The binder covers a surface of diphosphoinositol-polyphosphate diphosphatase, from flowering plants (Mesangiospermae), that runs from a patch of aromatic and aliphatic side chains into loops rich in lysine and arginine. All structures and outcomes described here are computed predictions, not measurements.

The target sequence is: MKLESLNLRSIVYLCPEPYPETNAEFLAKNGIKLHQFGIEGRKEPFVNIPDDKIREALKVVLDVKNQPLLIHCKRGKHRTGCVVGCLRKLQKWCLSSVFDEYQRFAAAKARSTDQRFMELFDISSLKHLTASHC

The starting design, a 91-residue minibinder with no reliably predicted binding position, is: SEKFKEMYAEIMDLRKELREVMKKNGNPEENSNVMAYIMIFVSIIKMMMESIAEGDDDDDDDDDDEDDLLYRMELLIQYLRDLLKELKAQQ

The two are predicted to dock like this:
Amino acid sequence: MKLESLNLRSIVYLCPEPYPETNAEFLAKNGIKLHQFGIEGRKEPFVNIPDDKIREALKVVLDVKNQPLLIHCKRGKHRTGCVVGCLRKLQKWCLSSVFDEYQRFAAAKARSTDQRFMELFDISSLKHLTASHC
Amino acid sequence: SEKFKEMYAEIMDLRKELREVMKKNGNPEENSNVMAYIMIFVSIIKMMMESIAEGDDDDDDDDDDEDDLLYRMELLIQYLRDLLKELKAQQ
């Protein structure tokens, strides 16, 4: 991996808890923007994936001014997986490829709720961002 | 838990060695960006370690998070080792 490809511009943080203060100060000192979209972590059957927060996170992810970026949460792989899966749909991946990547990421903990969310996620309102030109 | 502490210590040792090698080889701006990236990744790993140790209620990640943390720590260790190898080869 080349060092230049690691010049991080933004972090997308998917947890509702406050970002640790020392980490936030480090980001600010280095000019790295923090974008928080708090999504509650829940186990099946109580999973609730908020469409609006996924959409707002993807608007940040798709804006080239925020790239390169890191998407993470405090714990877990399901919230990050949902965001990435919906991103792959916007990148015109077929659904089987989206699910294959998600299942490699989530492994034994793959959830049908996450995959249904990705399948049903309407990308029409975000397509203009993938074709954006200056 | 004890394995996570060992891997974290290895990450911190590799980071220290990387900082020293980069002082000798460095474009300071590029080195600062790489070190910032590494510090962010380390911070995320520490956050995950602390969350797992606390055993948060109603979190969807309580049992499988240890495997995810191991994977992420191994990726960072491999990244640091590869980077050190590349930079030392430039000496």

The first variant, S43N, is predicted to stabilize binding. With serine at this position in helix 2, the binder cannot be placed with confidence; with asparagine it docks, and Asn43 rests against target Asn23. The longer amide side chain plausibly suits this polar partner. The variant becomes the best design so far.

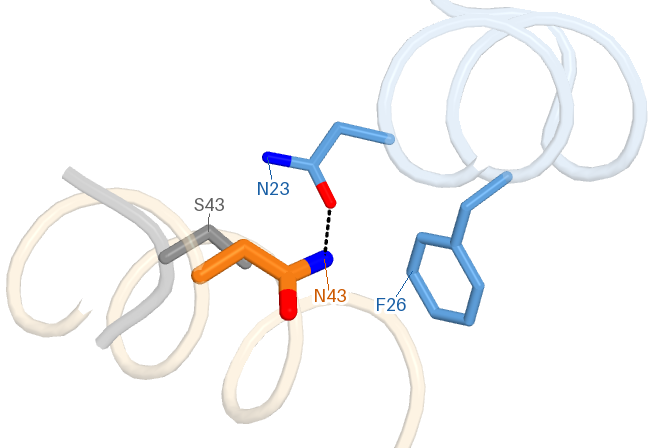
S43N is shown near target Asn23 and Phe26, with the old side chain gray, the new one orange and target residues blue. Dashes in these pictures mark polar contacts in a single prediction; the text follows the consensus of the predictions, so the two can differ.

The N43D variant is modelled as a far weaker binder than the best design so far. Asn43 lies against target Asn23, but with aspartate no dependable complex forms. The two side chains are nearly the same size, which points to the added charge or the lost amide as the cause. Asn43 stays.

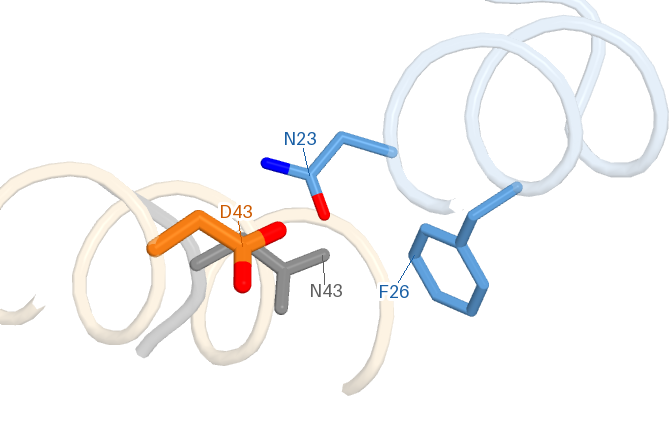
N43D is shown with target Asn23 and Phe26.

After I52E, predicted binding is greatly reduced. Ile52, in helix 2, only grazes target Arg75, yet glutamate leaves the binder without a settled position. So slight a contact does not explain the loss; perhaps isoleucine supports the binder's own fold. Ile52 is retained.

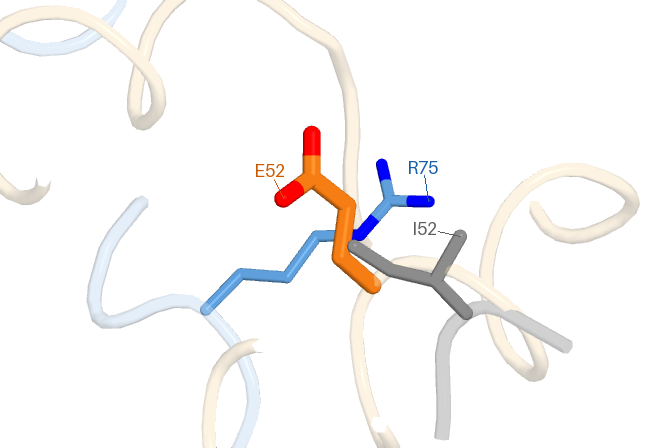
I52E is shown with target Arg75.

In the F41M/Y71D variant, computed recognition of the target improves. Phe41 in helix 2 packs against target Leu70, which methionine only brushes, and position 71 in helix 3 has no lasting contact before or after. Binder Met47 shifts from target Tyr13 to Lys74, binder Asp60 meets target Gly76, and binder Asp61 loses a hydrogen bond to target His78. Neither substitution can be credited alone, and both are carried forward.

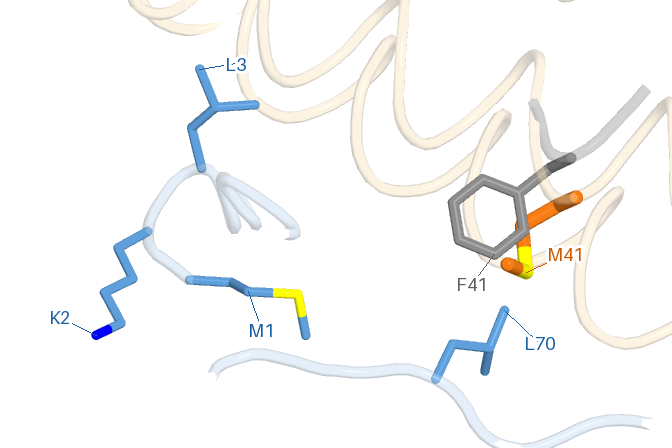
F41M is shown with target Met1, Lys2, Leu3 and Leu70.

M48D lowers predicted affinity. Met48 in helix 2 lightly touches target Lys74, whereas aspartate lies against target Arg75 and hydrogen-bonds to its backbone. Binder Asp68 gains a salt bridge to target Lys77, but binder Met47 returns from target Lys74 to Tyr13, and the binder's loop loses packing against target Gly76 and Lys109. These losses, or the cost of stripping water from a carboxylate, may outweigh the new bonds. Met48 stays.

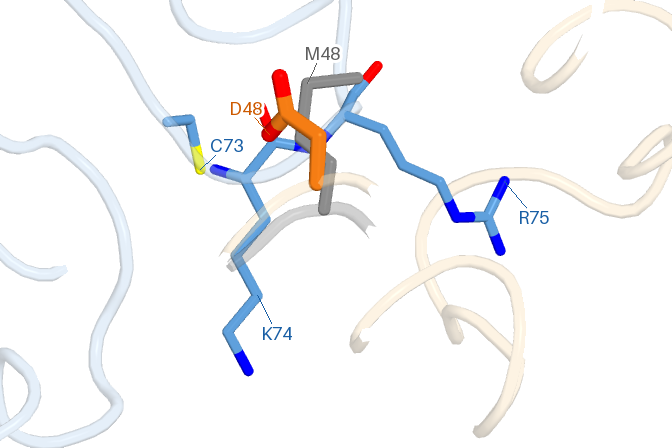
M48D is shown with target Cys73, Lys74 and Arg75.

The loop substitutions D59A/D60Y are predicted to be about neutral for binding. The two aspartates give up salt bridges to target Arg79 and Arg111 and a hydrogen bond to target His78. In exchange, Tyr60 leans on target Arg75, and binder Asp58, Ala59 and Asp61 make backbone hydrogen bonds to target Lys43 or Gly41. The loop seems to compensate by rearranging. The pair is not kept.

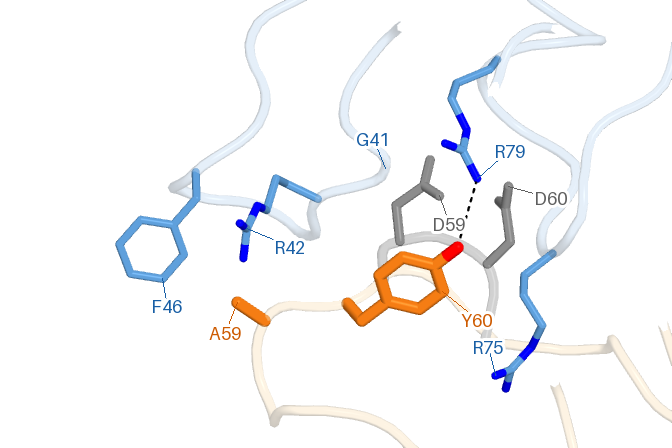
D59A/D60Y is shown with target Gly41, Arg42, Phe46, Arg75 and Arg79, the old binder superimposed on the new pose.

The D61E variant is expected to bind much like the best design so far. Asp61 in the loop skims target Lys43, while the longer glutamate forms a salt bridge with target Arg75. Competition from water may make this ion pair worth little, and Asp61 remains.

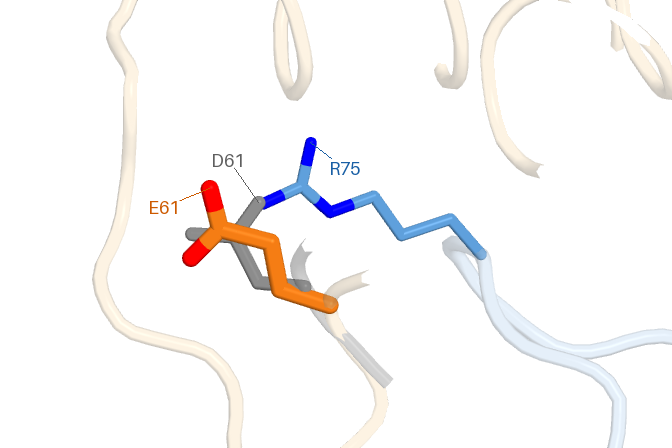
D61E is shown with target Arg75.

After N31F, modelled binding is essentially unchanged. Neither side chain at this helix 2 position holds a target contact. Elsewhere, contacts form with target Lys77 and Leu6 and one with Gly76 is lost, to no net benefit. The substitution is set aside.

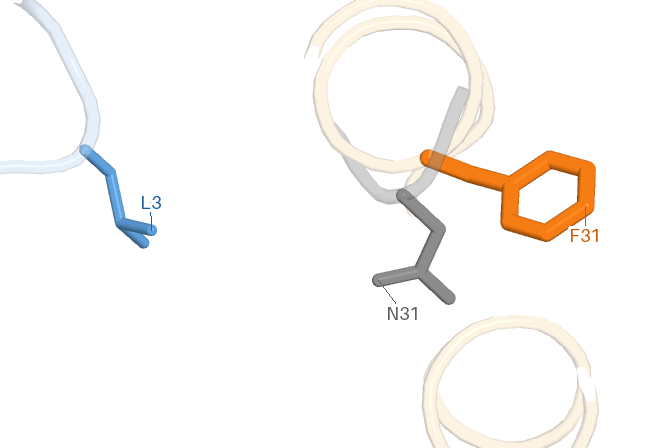
N31F is shown with target Leu3.

In the D61Q variant, predicted recognition roughly equals that of the best design so far. Glutamine settles against target Lys43, which aspartate hardly reaches, and binder Met47 and Tyr79 pick up target Tyr13 and Leu6, respectively. The charge at position 61 appears dispensable in this design, but glutamine offers no advantage and is not adopted.

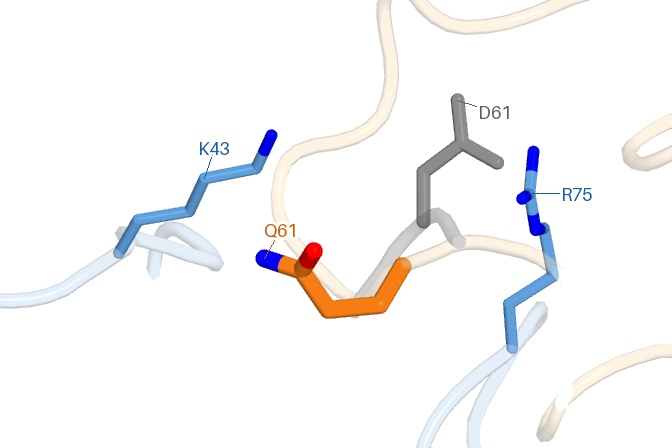
D61Q is shown with target Lys43 and Arg75.

N33I/D68N leaves computed affinity about where it is. Ile33 in helix 2 turns glancing contacts into packing against target Leu3, Leu6 and Asn7, while position 68 in helix 3 lies against target Lys77 as either residue. Further contacts appear with target Met1, Lys77 and Lys109, so the contacts do not explain the lack of gain. Both substitutions are dropped.

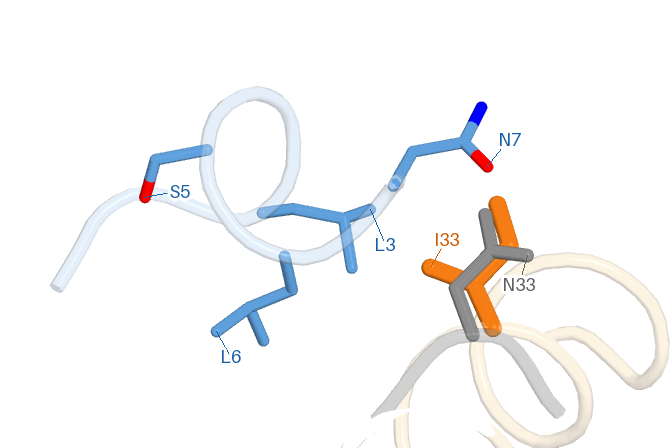
N33I is shown with target Leu3, Ser5, Leu6 and Asn7.

D62A is predicted to be neutral for binding. Aspartate and alanine alike only graze target Arg75 from the loop, suggesting that this carboxylate contributes little here. Binder Asp60 parts from target Gly76 at no evident cost. Asp62 stays.

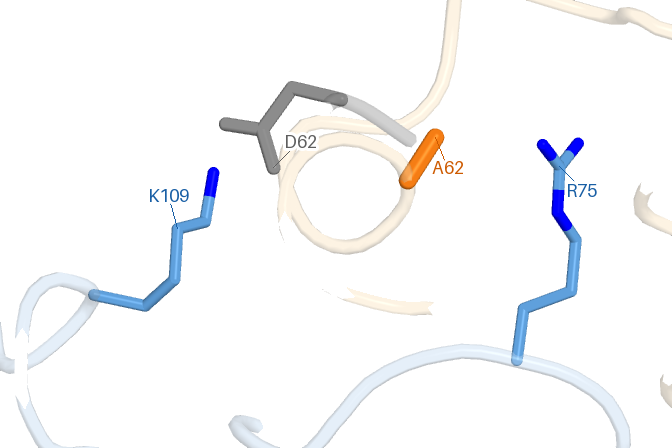
D62A is shown with target Arg75 and Lys109.

The E86Q variant is modelled as no better or worse a binder. Glu86 in helix 3 brushes the target's first three residues, and glutamine has no persistent contact. Binder Asp60 again leaves target Gly76. These contacts seem marginal, and Glu86 is retained.

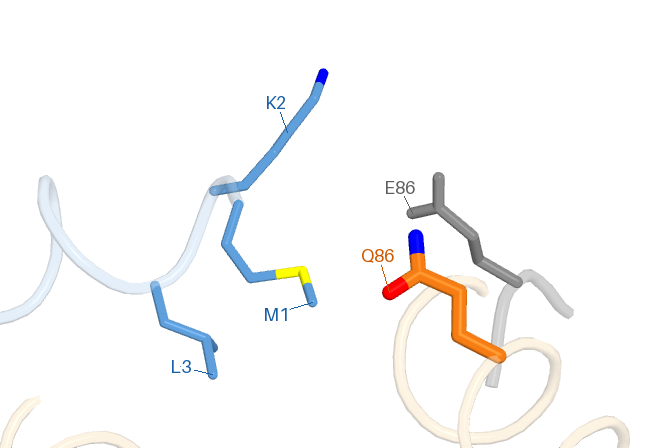
E86Q is shown with target Met1, Lys2 and Leu3.

After D68A, predicted binding improves. Aspartate at this helix 3 position touches target Lys77, whereas alanine fits against both Gly76 and Lys77. Binder Asp64 takes over from Asp60 at target Gly76 and hydrogen-bonds to the backbone of target Lys77, while binder Met48 closes onto target Lys74. A small side chain probably allows a closer approach, which would also explain why the neutral but larger asparagine brings no gain in N33I/D68N. D68A is carried forward.

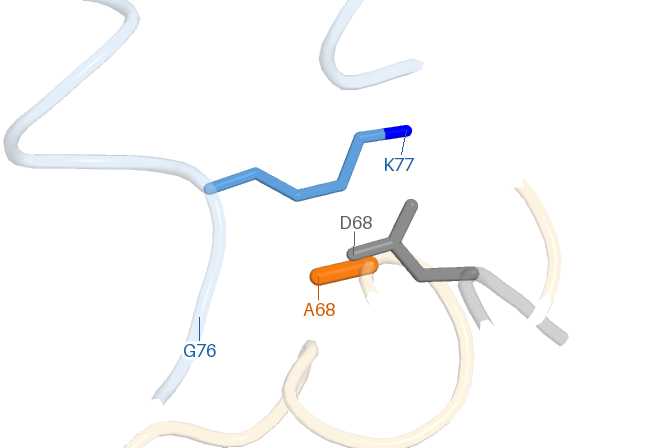
D68A is shown with target Gly76 and Lys77.

In the S32K variant, computed recognition matches that of the new best design so far. Neither serine nor lysine at this helix 2 position engages the target, so the added charge presumably has no partner there. Ser32 remains.

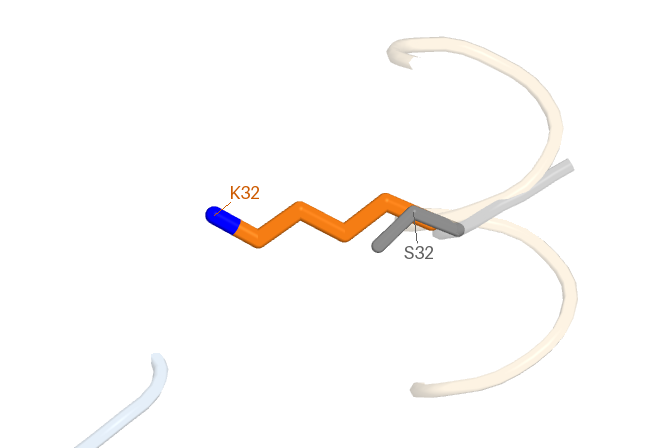
S32K is shown, with no target residue near enough to draw.

A36T/M39Q raises predicted affinity. Both positions lie in helix 2. Ala36 scarcely reaches target Phe26 and Asn30, while threonine packs against both, and glutamine preserves the contact of Met39 with target Phe26. The methyl and hydroxyl groups of threonine may suit this partly aromatic, partly polar surface, although no variant separates the two substitutions. Both join the best design so far.

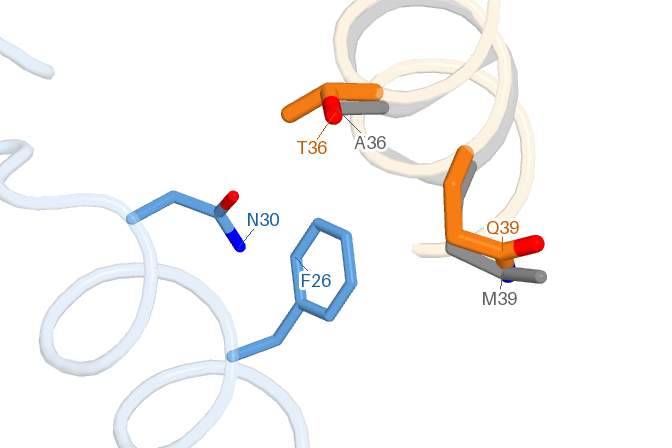
A36T/M39Q is shown with target Phe26 and Asn30.

M48D, repeated in this newer design, is predicted to destabilize binding. Aspartate keeps methionine's contact with target Lys74 and adds Arg75, and binder Met47 gains target Tyr13. However, helix 3 loses its hydrogen bonds to the backbone of target Gly76 and Ile71, and binder Ala68 parts from target Gly76. In both designs, aspartate here seems to buy a local contact at the expense of others. Met48 is kept.

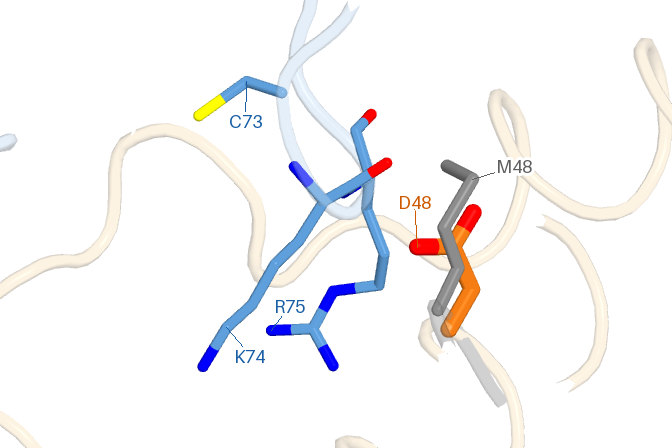
M48D is shown again with target Cys73, Lys74 and Arg75.

The F4Y variant is expected to bind about as well as the best design so far. Position 4, in helix 1, has no stable target contact with either ring. Polar bonds to target Ile71, Lys77 and Lys109 disappear elsewhere, a loss the outcome does not reflect. Phe4 stays.

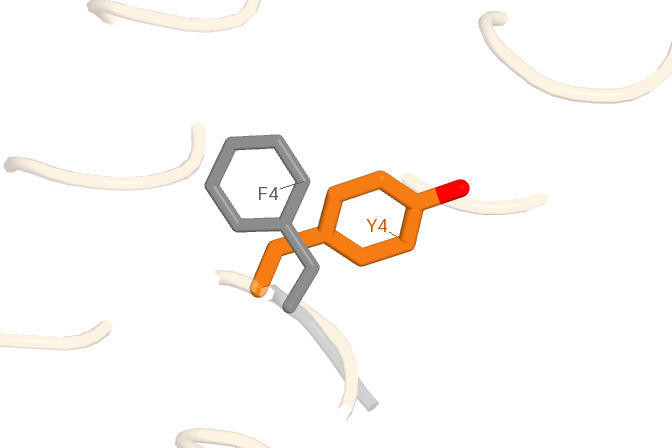
F4Y is shown, with no target residue in drawing range.

After E30L, modelled binding is about the same. Glu30 in helix 2 makes no lasting contact, and leucine merely grazes target Leu3, probably burying too little surface to matter. The substitution is not kept.

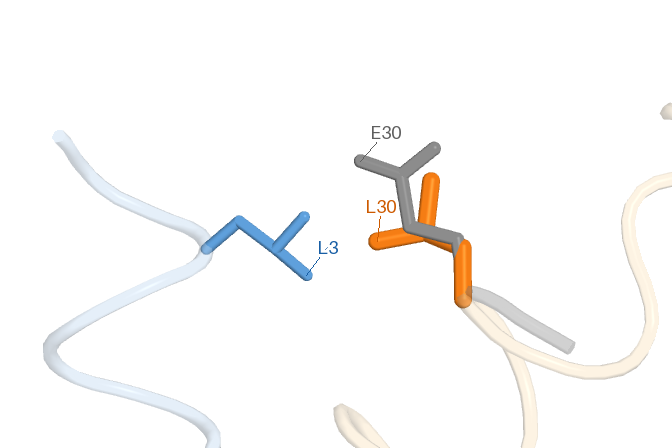
E30L is shown with target Leu3.

In the E86I variant, predicted recognition is about equal to that of the best design so far. Neither side chain at this helix 3 position holds the target, though binder Asp63 gains a contact with target Lys109. As with glutamine, the position appears tolerant, and Glu86 remains.

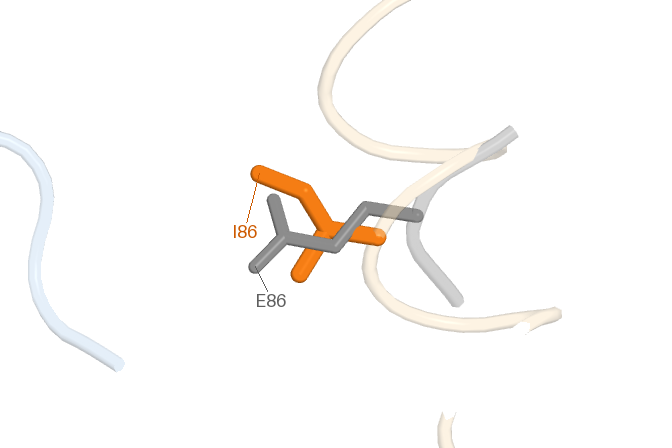
E86I is shown, with no target residue close enough to include.

The best design overall carries A36T/M39Q/F41M/S43N/D68A/Y71D. It has a confidently modelled interface and is predicted to bind far better than the starting design.

Its sequence is: SEKFKEMYAEIMDLRKELREVMKKNGNPEENSNVMTYIQIMVNIIKMMMESIAEGDDDDDDDDDDEDALLDRMELLIQYLRDLLKELKAQQ

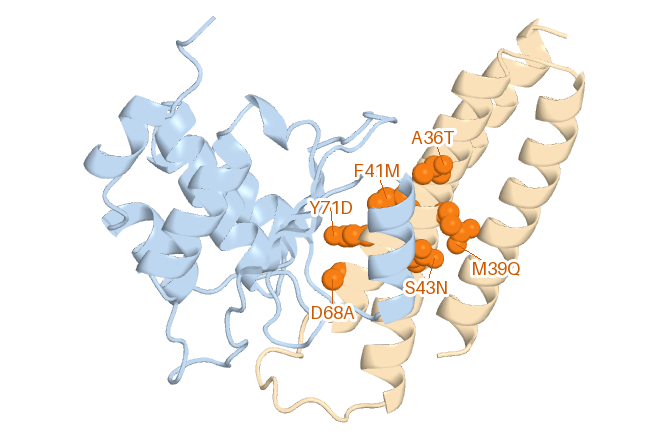
The final complex is shown with the target pale blue, the binder pale orange and the side chains that differ from the start as orange spheres.

Against this target, the predictions favor a binder whose helix 2 presents a largely hydrophobic face. Binder Val34, Tyr37 and Ile40 together cover target Leu6, Leu8, Phe26, Leu27 and Ile32, while binder Ile44, Met47 and Met48 extend the interface over target Tyr19, Pro20, His72 and Lys74. Neutral polar side chains are favored opposite target Asn23, Phe26 and Asn30: asparagine at binder position 43 above all, with threonine at 36 and glutamine at 39 as a pair.

The target's basic loops are met by acidic side chains. Binder Asp57 and Asp65 pair with target Arg75, and binder Asp61, Asp62, Asp67 and Asp71 pair with target Arg111, Lys43, Lys109 and Lys77, respectively. Asp71 is favored in combination with Met41, while several loop aspartates appear replaceable. Binder position 68 is better served by a small alanine against target Gly76 and Lys77.

The predictions argue against acidic side chains at binder positions 43, 48 and 52, even where a target lysine or arginine lies close by. They offer no reward for the substitutions tried at the peripheral positions 4, 30, 31, 32 and 86.